The target is the RanBD1 domain of human RanBP2, an E3 SUMO-protein ligase. Its site is a patch of strands rich in aromatic side chains, bordered by a loop and by positive charges.

Target sequence: HFEPIVSLPEVEVKSGEEDEEILFKERAKLYRWDRDVSQWKERGVGDIKILWHTMKNYYRILMRRDQVFKVCANHVITKTMELKPLNVSNNALVWTASDYADGEAKVEQLAVRFKTKEVADCFKKTFEECQQNLMK

The starting design, a 64-residue minibinder: GLEAELARLKRRLRSVQAQYREAEAQPKSAGRTARLKMLKFGLVETRDMMEETRREMREEAARQ

All structures and outcomes here are computed, and none has been checked by experiment.

The binder lays its second helix across the site. Its F41 sits among target Y31, W40, L86, A92 and A111, while its D48 and E52 form salt bridges at the edge bearing target K29 and R113. Below, residues belong to the binder unless assigned to the target.

What happens when V44, which rests against target Y31, grows by one carbon in V44I? Predicted binding is slightly improved, and this design becomes the incumbent, the best so far and the base for the next step. I44 reaches target W40 as well as Y31, probably covering the aromatic surface more fully.

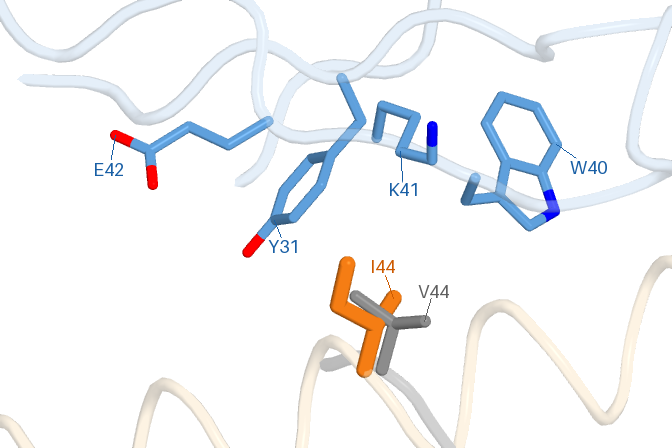
V44I beside target Y31 and W40, with the old side chain gray, the new one orange and target residues blue. Here and below, any dashes link polar atoms that lie close in one sampled model; the text goes by what most predictions agree on, which may be fewer bonds.

How do the aromatic mutations K37W, I44Y, E45Y and D48Y fare together? K37 touches target W33, W40 and Q109, I44 target Y31 and W40, E45 target S89 and R113, and D48 target K29 and Y31. Predicted binding is greatly reduced, and the binder has no reliable placement. Crowding and lost polar bonds are plausible causes, but no single mutation can be blamed.

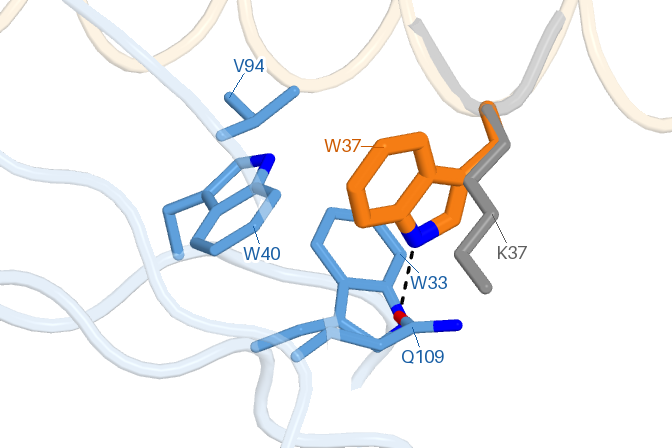
K37W with target W33, W40 and Q109, the old binder overlaid on the new pose.

What about M38D, I44V, M49E and E51A? M38 lies on target N87 and V88, I44 on the target's aromatic pair and M49 on target R113, while E51 has no lasting partner. Predicted binding is essentially unchanged, so the incumbent stays. D38 and E49 only graze the target, and V44 loses target W40; these thinner contacts do not explain the even result.

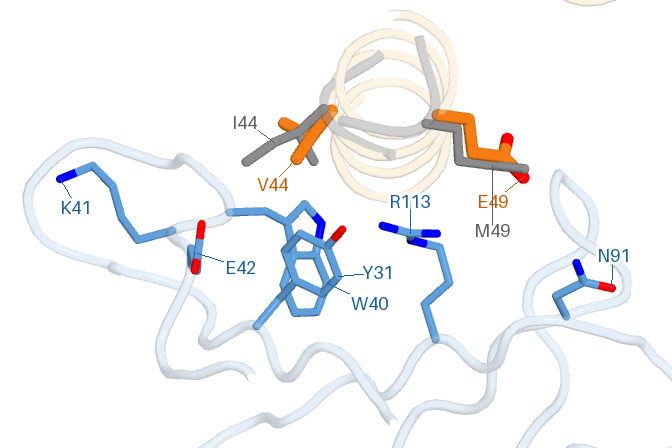
I44V and M49E with target Y31, W40, N91 and R113.

Where do K37Y, M38L, F41L and E45G lead? They alter F41 in its pocket, K37 on the target's tryptophans, M38 on its loop and E45 by target R113. The result is a large reduction in predicted binding, with no dependable pose. Losing the phenyl ring may matter, as may putting flexible glycine in a helix.

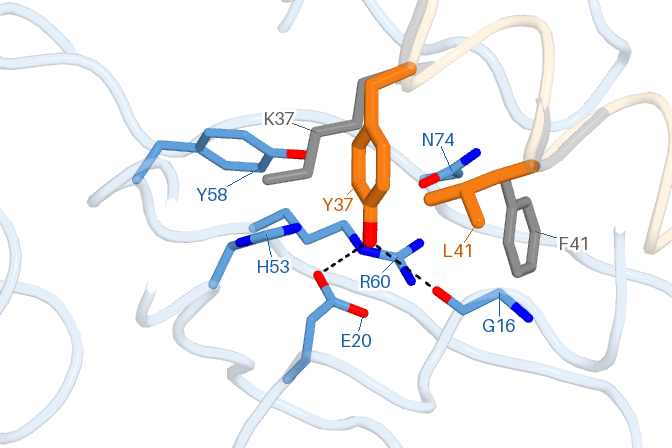
K37Y and F41L with target H53, Y58 and R60, the old binder overlaid on the new pose.

K37 lies against target W33 and W40 and hydrogen-bonds to target Q109 and W40, so what does removing its charge with K37Q do? It leaves predicted binding about the same and is not kept. Glutamine makes the same contacts, suggesting that a long polar side chain serves with or without charge.

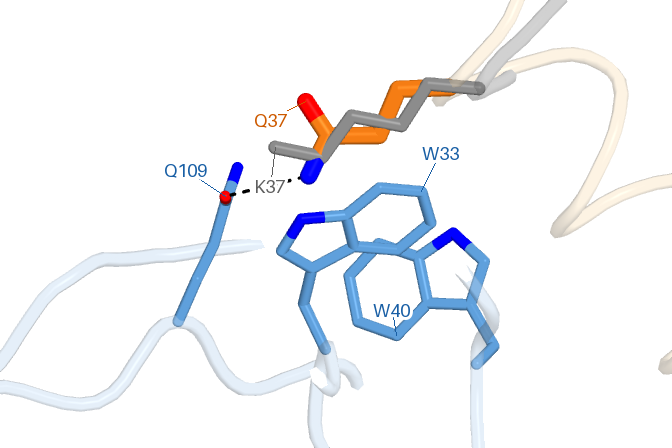
K37Q beside target W33, W40 and Q109.

What follows from M38D, G42A, I44V and M49R? G42 skims target V88 near M38's loop contact, while I44 and M49 meet the target's aromatics and R113 respectively. Predicted binding holds level, and the incumbent remains. D38 and A42 lean on target V88, but V44 gives up target W40 and R49 brings positive charge to target R113, so gains and losses may cancel.

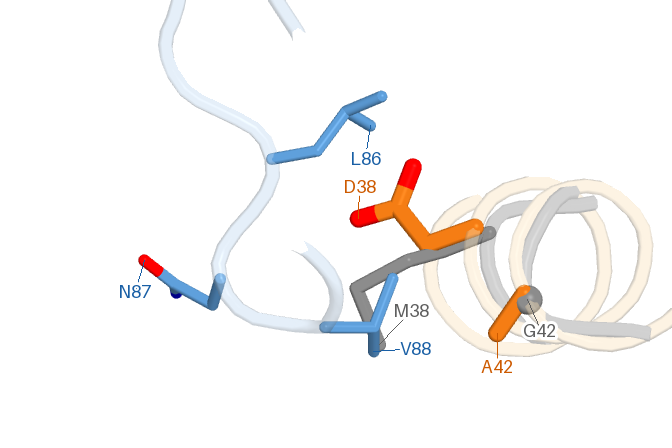
M38D and G42A beside target L86, N87 and V88.

R12, on the first helix, hydrogen-bonds to the backbone of target V88. What if R12L joins F41V in the pocket, I44F on the aromatic pair and M49V by target R113? Predicted binding is sharply reduced, and no trustworthy pose emerges. Valine probably underfills the pocket, though this step does not isolate it.

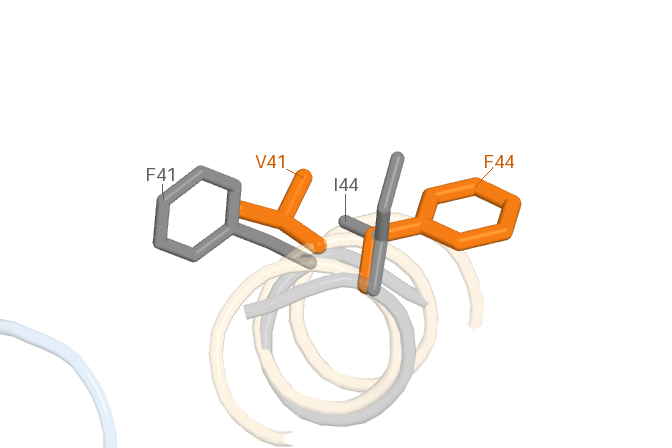
F41V and I44F, the old binder overlaid on the new pose.

How does M49E behave alone, replacing the methionine against target R113? Predicted binding is reduced. Despite its opposite charge, E49 hardly reaches target R113, and K37 stops resting on target W40. Repulsion from nearby E45, D48 and E52 may shift the helix, a cost that the accompanying mutations perhaps offset earlier.

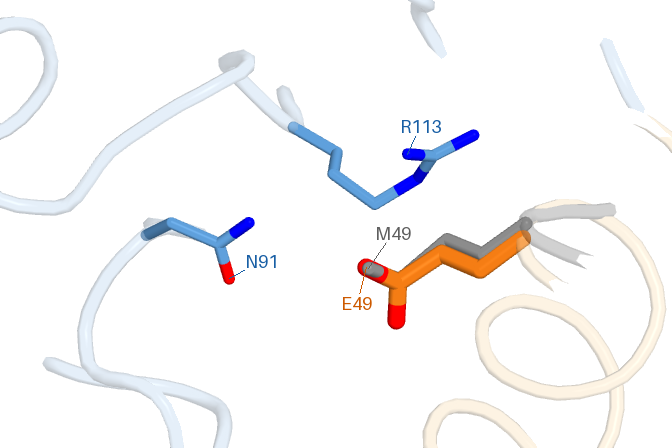
M49E beside target N91 and R113.

What comes of R12I, F41M, G42Y and I44V? R12 and G42 adjoin target V88, F41 fills the pocket and I44 covers its aromatic rim. Predicted binding is heavily reduced, leaving the binder's position uncertain. The pocket loses its ring, and tyrosine may not fit where glycine sat; either could contribute.

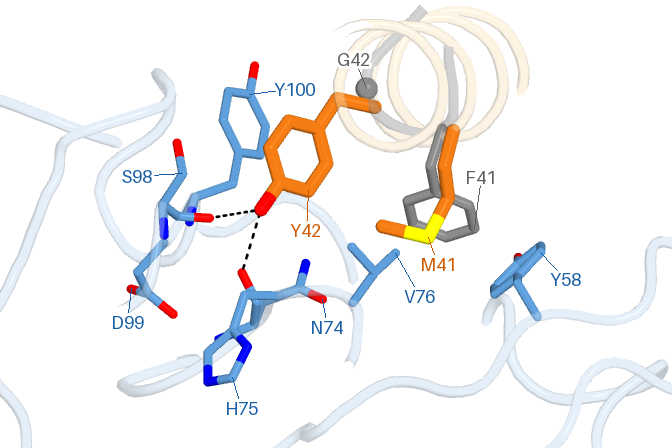
F41M and G42Y with target Y58, H75 and Y100, the old binder overlaid on the new pose.

Does R12K matter, given that R12 bonds to the backbone of target V88? It brings a slight improvement in predicted binding, and K12 joins the incumbent. Lysine keeps both the charge and the hydrogen bond, so the contacts offer no explanation.

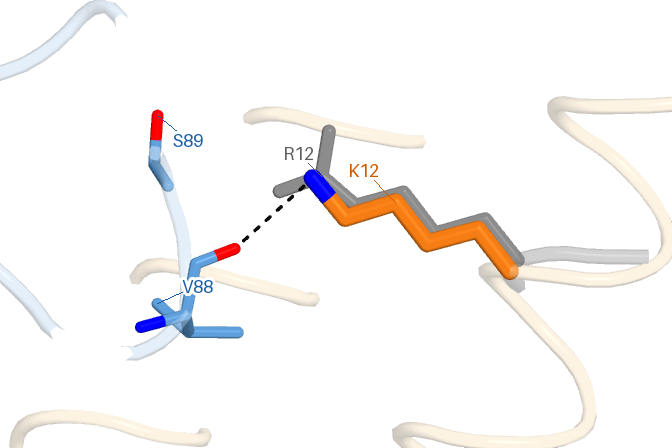
R12K beside target V88 and S89.

How about K37A, M38Q, E45D and M49R? K37 spans the target's tryptophans and Q109, M38 meets its loop, and E45 and M49 flank target R113. Predicted binding is greatly reduced. Q38 and R49 gain hydrogen bonds and D45 a salt bridge, but A37 no longer rests on target W40 or bonds to target Q109. Those losses, perhaps with repulsion between R49 and target R113, seem to outweigh the gains.

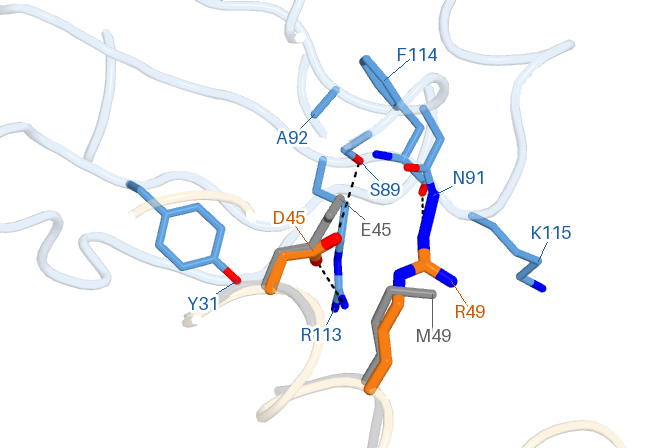
E45D and M49R with target S89, N91, R113 and F114.

What does M38E do where methionine lies on target N87 and V88? Predicted binding is practically unchanged, and M38 stays. E38 hydrogen-bonds to the backbone of both residues and touches target L86, but the cost of drawing a charge out of water may cancel the benefit.

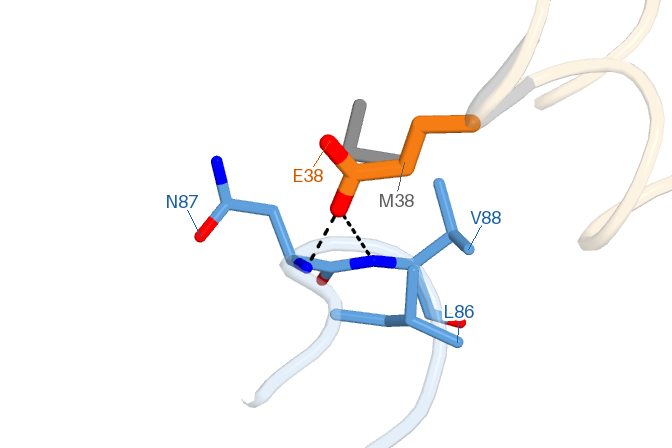
M38E beside target L86, N87 and V88.

And K37Q, M38D, E45A and M49E, which again change the residues on the target's tryptophans, loop and R113? Predicted binding is improved, and all four enter the incumbent. Q37 keeps lysine's contacts, D38 meets target L86, E49 lies on target R113, and A45 loses the bond to target S89, which F41 now touches. Removing E45 may make room for E49's charge, although the credit belongs to the set.

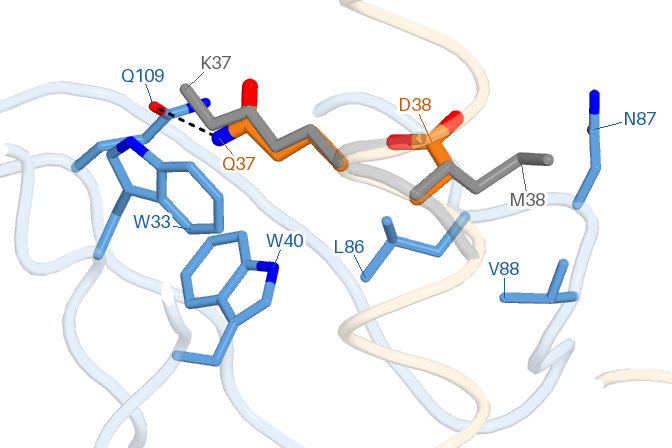
K37Q and M38D with target W33, W40, L86 and Q109.

D48 forms a salt bridge with target K29 and a hydrogen bond with target Y31, so what does D48F bring? Predicted binding is drastically reduced, with no credible pose. Phenylalanine can make neither bond and is much bulkier, which suggests that this small acid anchors the helix.

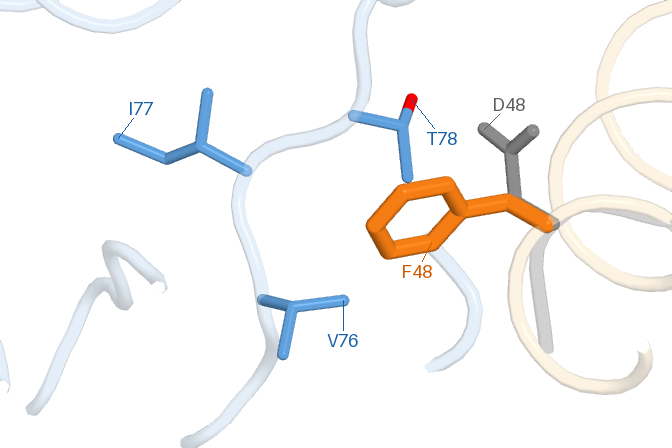
D48F with target V76, I77 and T78, the old binder overlaid on the new pose.

What of L39M, where leucine leans on target V88? There is no real change in predicted binding, and L39 stays. Methionine touches the same valine, so either hydrophobic side chain appears adequate.

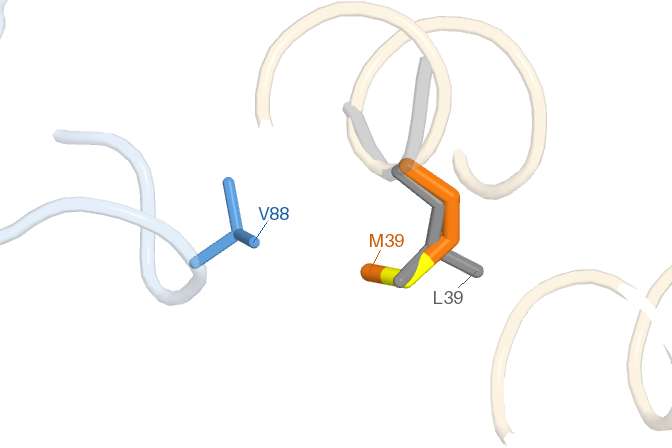
L39M beside target V88.

Q37 contacts target W33, W40 and Q109; what happens when Q37K restores lysine? Predicted binding is about the same, and Q37 is retained. The contacts match, implying that K37Q contributes little to the earlier four-mutation gain.

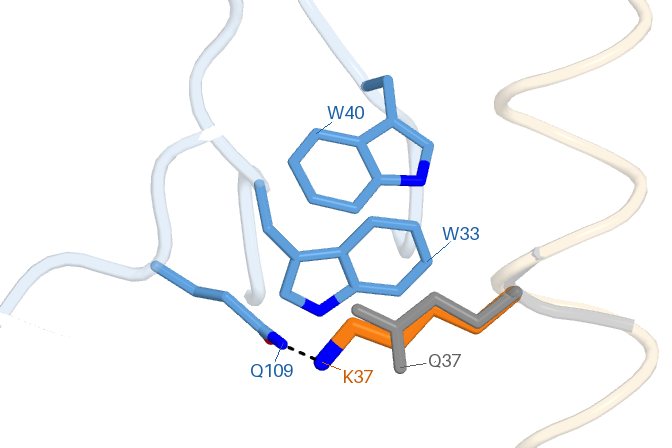
Q37K beside target W33, W40 and Q109.

How does I44E fare, replacing the isoleucine on target Y31 and W40? It reduces predicted binding. E44 touches only target Y31, and D38 slips off target L86. A carboxylate probably suits this aromatic surface less well than a hydrocarbon does.

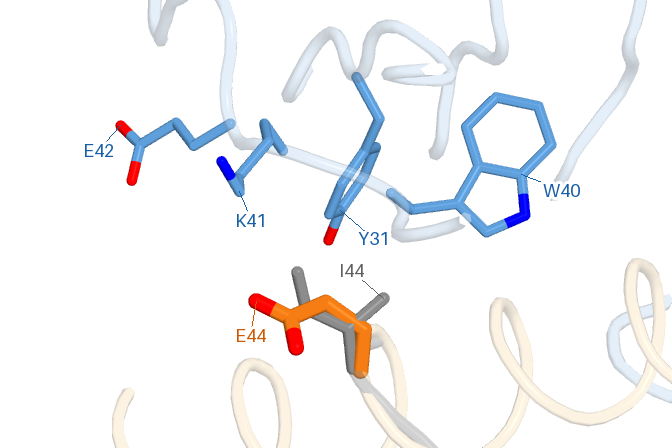
I44E with target Y31, W40, K41 and E42.

What if E49M returns methionine to the position against target R113? Predicted binding is effectively unchanged, so E49 remains. Methionine makes the same contact. Glutamate's earlier penalty is absent here, so its effect seems to depend on its surroundings, possibly on position 45.

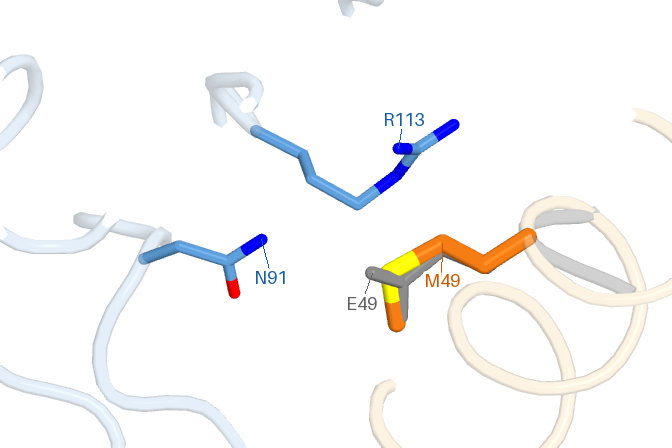
E49M beside target N91 and R113.

What results from Q37A, I44D, A45E and E49R? Q37 and I44 cover the target's aromatics, A45 brushes target Y31, S89 and R113, and E49 rests on target R113. Predicted binding is greatly reduced. D44 gains a salt bridge to target K29 and E45 bonds to target S89 and N91, yet A37 retains only target W33, and K40 loses target W33 and S38. New polar bonds apparently cannot replace the hold on the tryptophans.

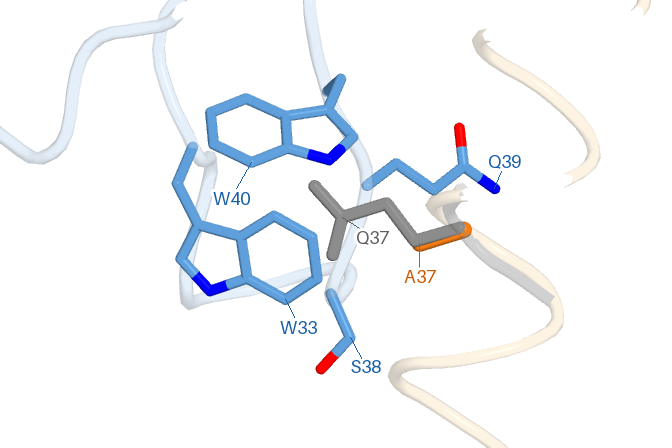
Q37A with target W33, S38, Q39 and W40, the old binder overlaid on the new pose.

The best design overall carries R12K, K37Q, M38D, V44I, E45A and M49E, and its predicted binding is greatly improved over the start, with a confidently modelled interface.

Final sequence: GLEAELARLKRKLRSVQAQYREAEAQPKSAGRTARLQDLKFGLIATRDEMEETRREMREEAARQ

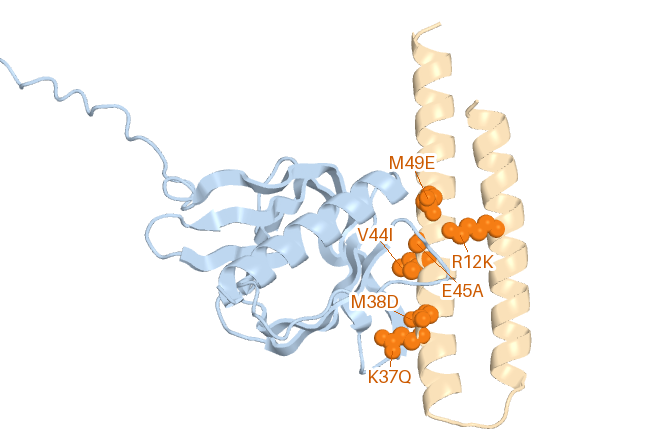
The final complex, with the target pale blue, the binder pale orange and side chains that differ from the start as orange spheres.

What, then, does this target want? The predictions favor a helix with phenylalanine at 41 in the hydrophobic pocket, isoleucine at 44 over target Y31 and W40, and aspartate at 48 between target K29 and Y31. Every design lacking F41 fares far worse, though always with other mutations present. Position 37 does best with a long polar side chain, glutamine or lysine, across the target's tryptophans. Around this core, K40 meets target W33, E52 pairs with target R113, and lysine at 12 is slightly preferred for reaching the target's loop.

Positions 38, 39 and 49 are more tolerant, with D38, A45 and E49 favored in combination. The predictions argue against an aromatic ring at 48, an acid at 44 and glutamate at 49 added alone beside E45. They also disfavor combinations that cut position 37 to alanine or load the contact face with new aromatic rings.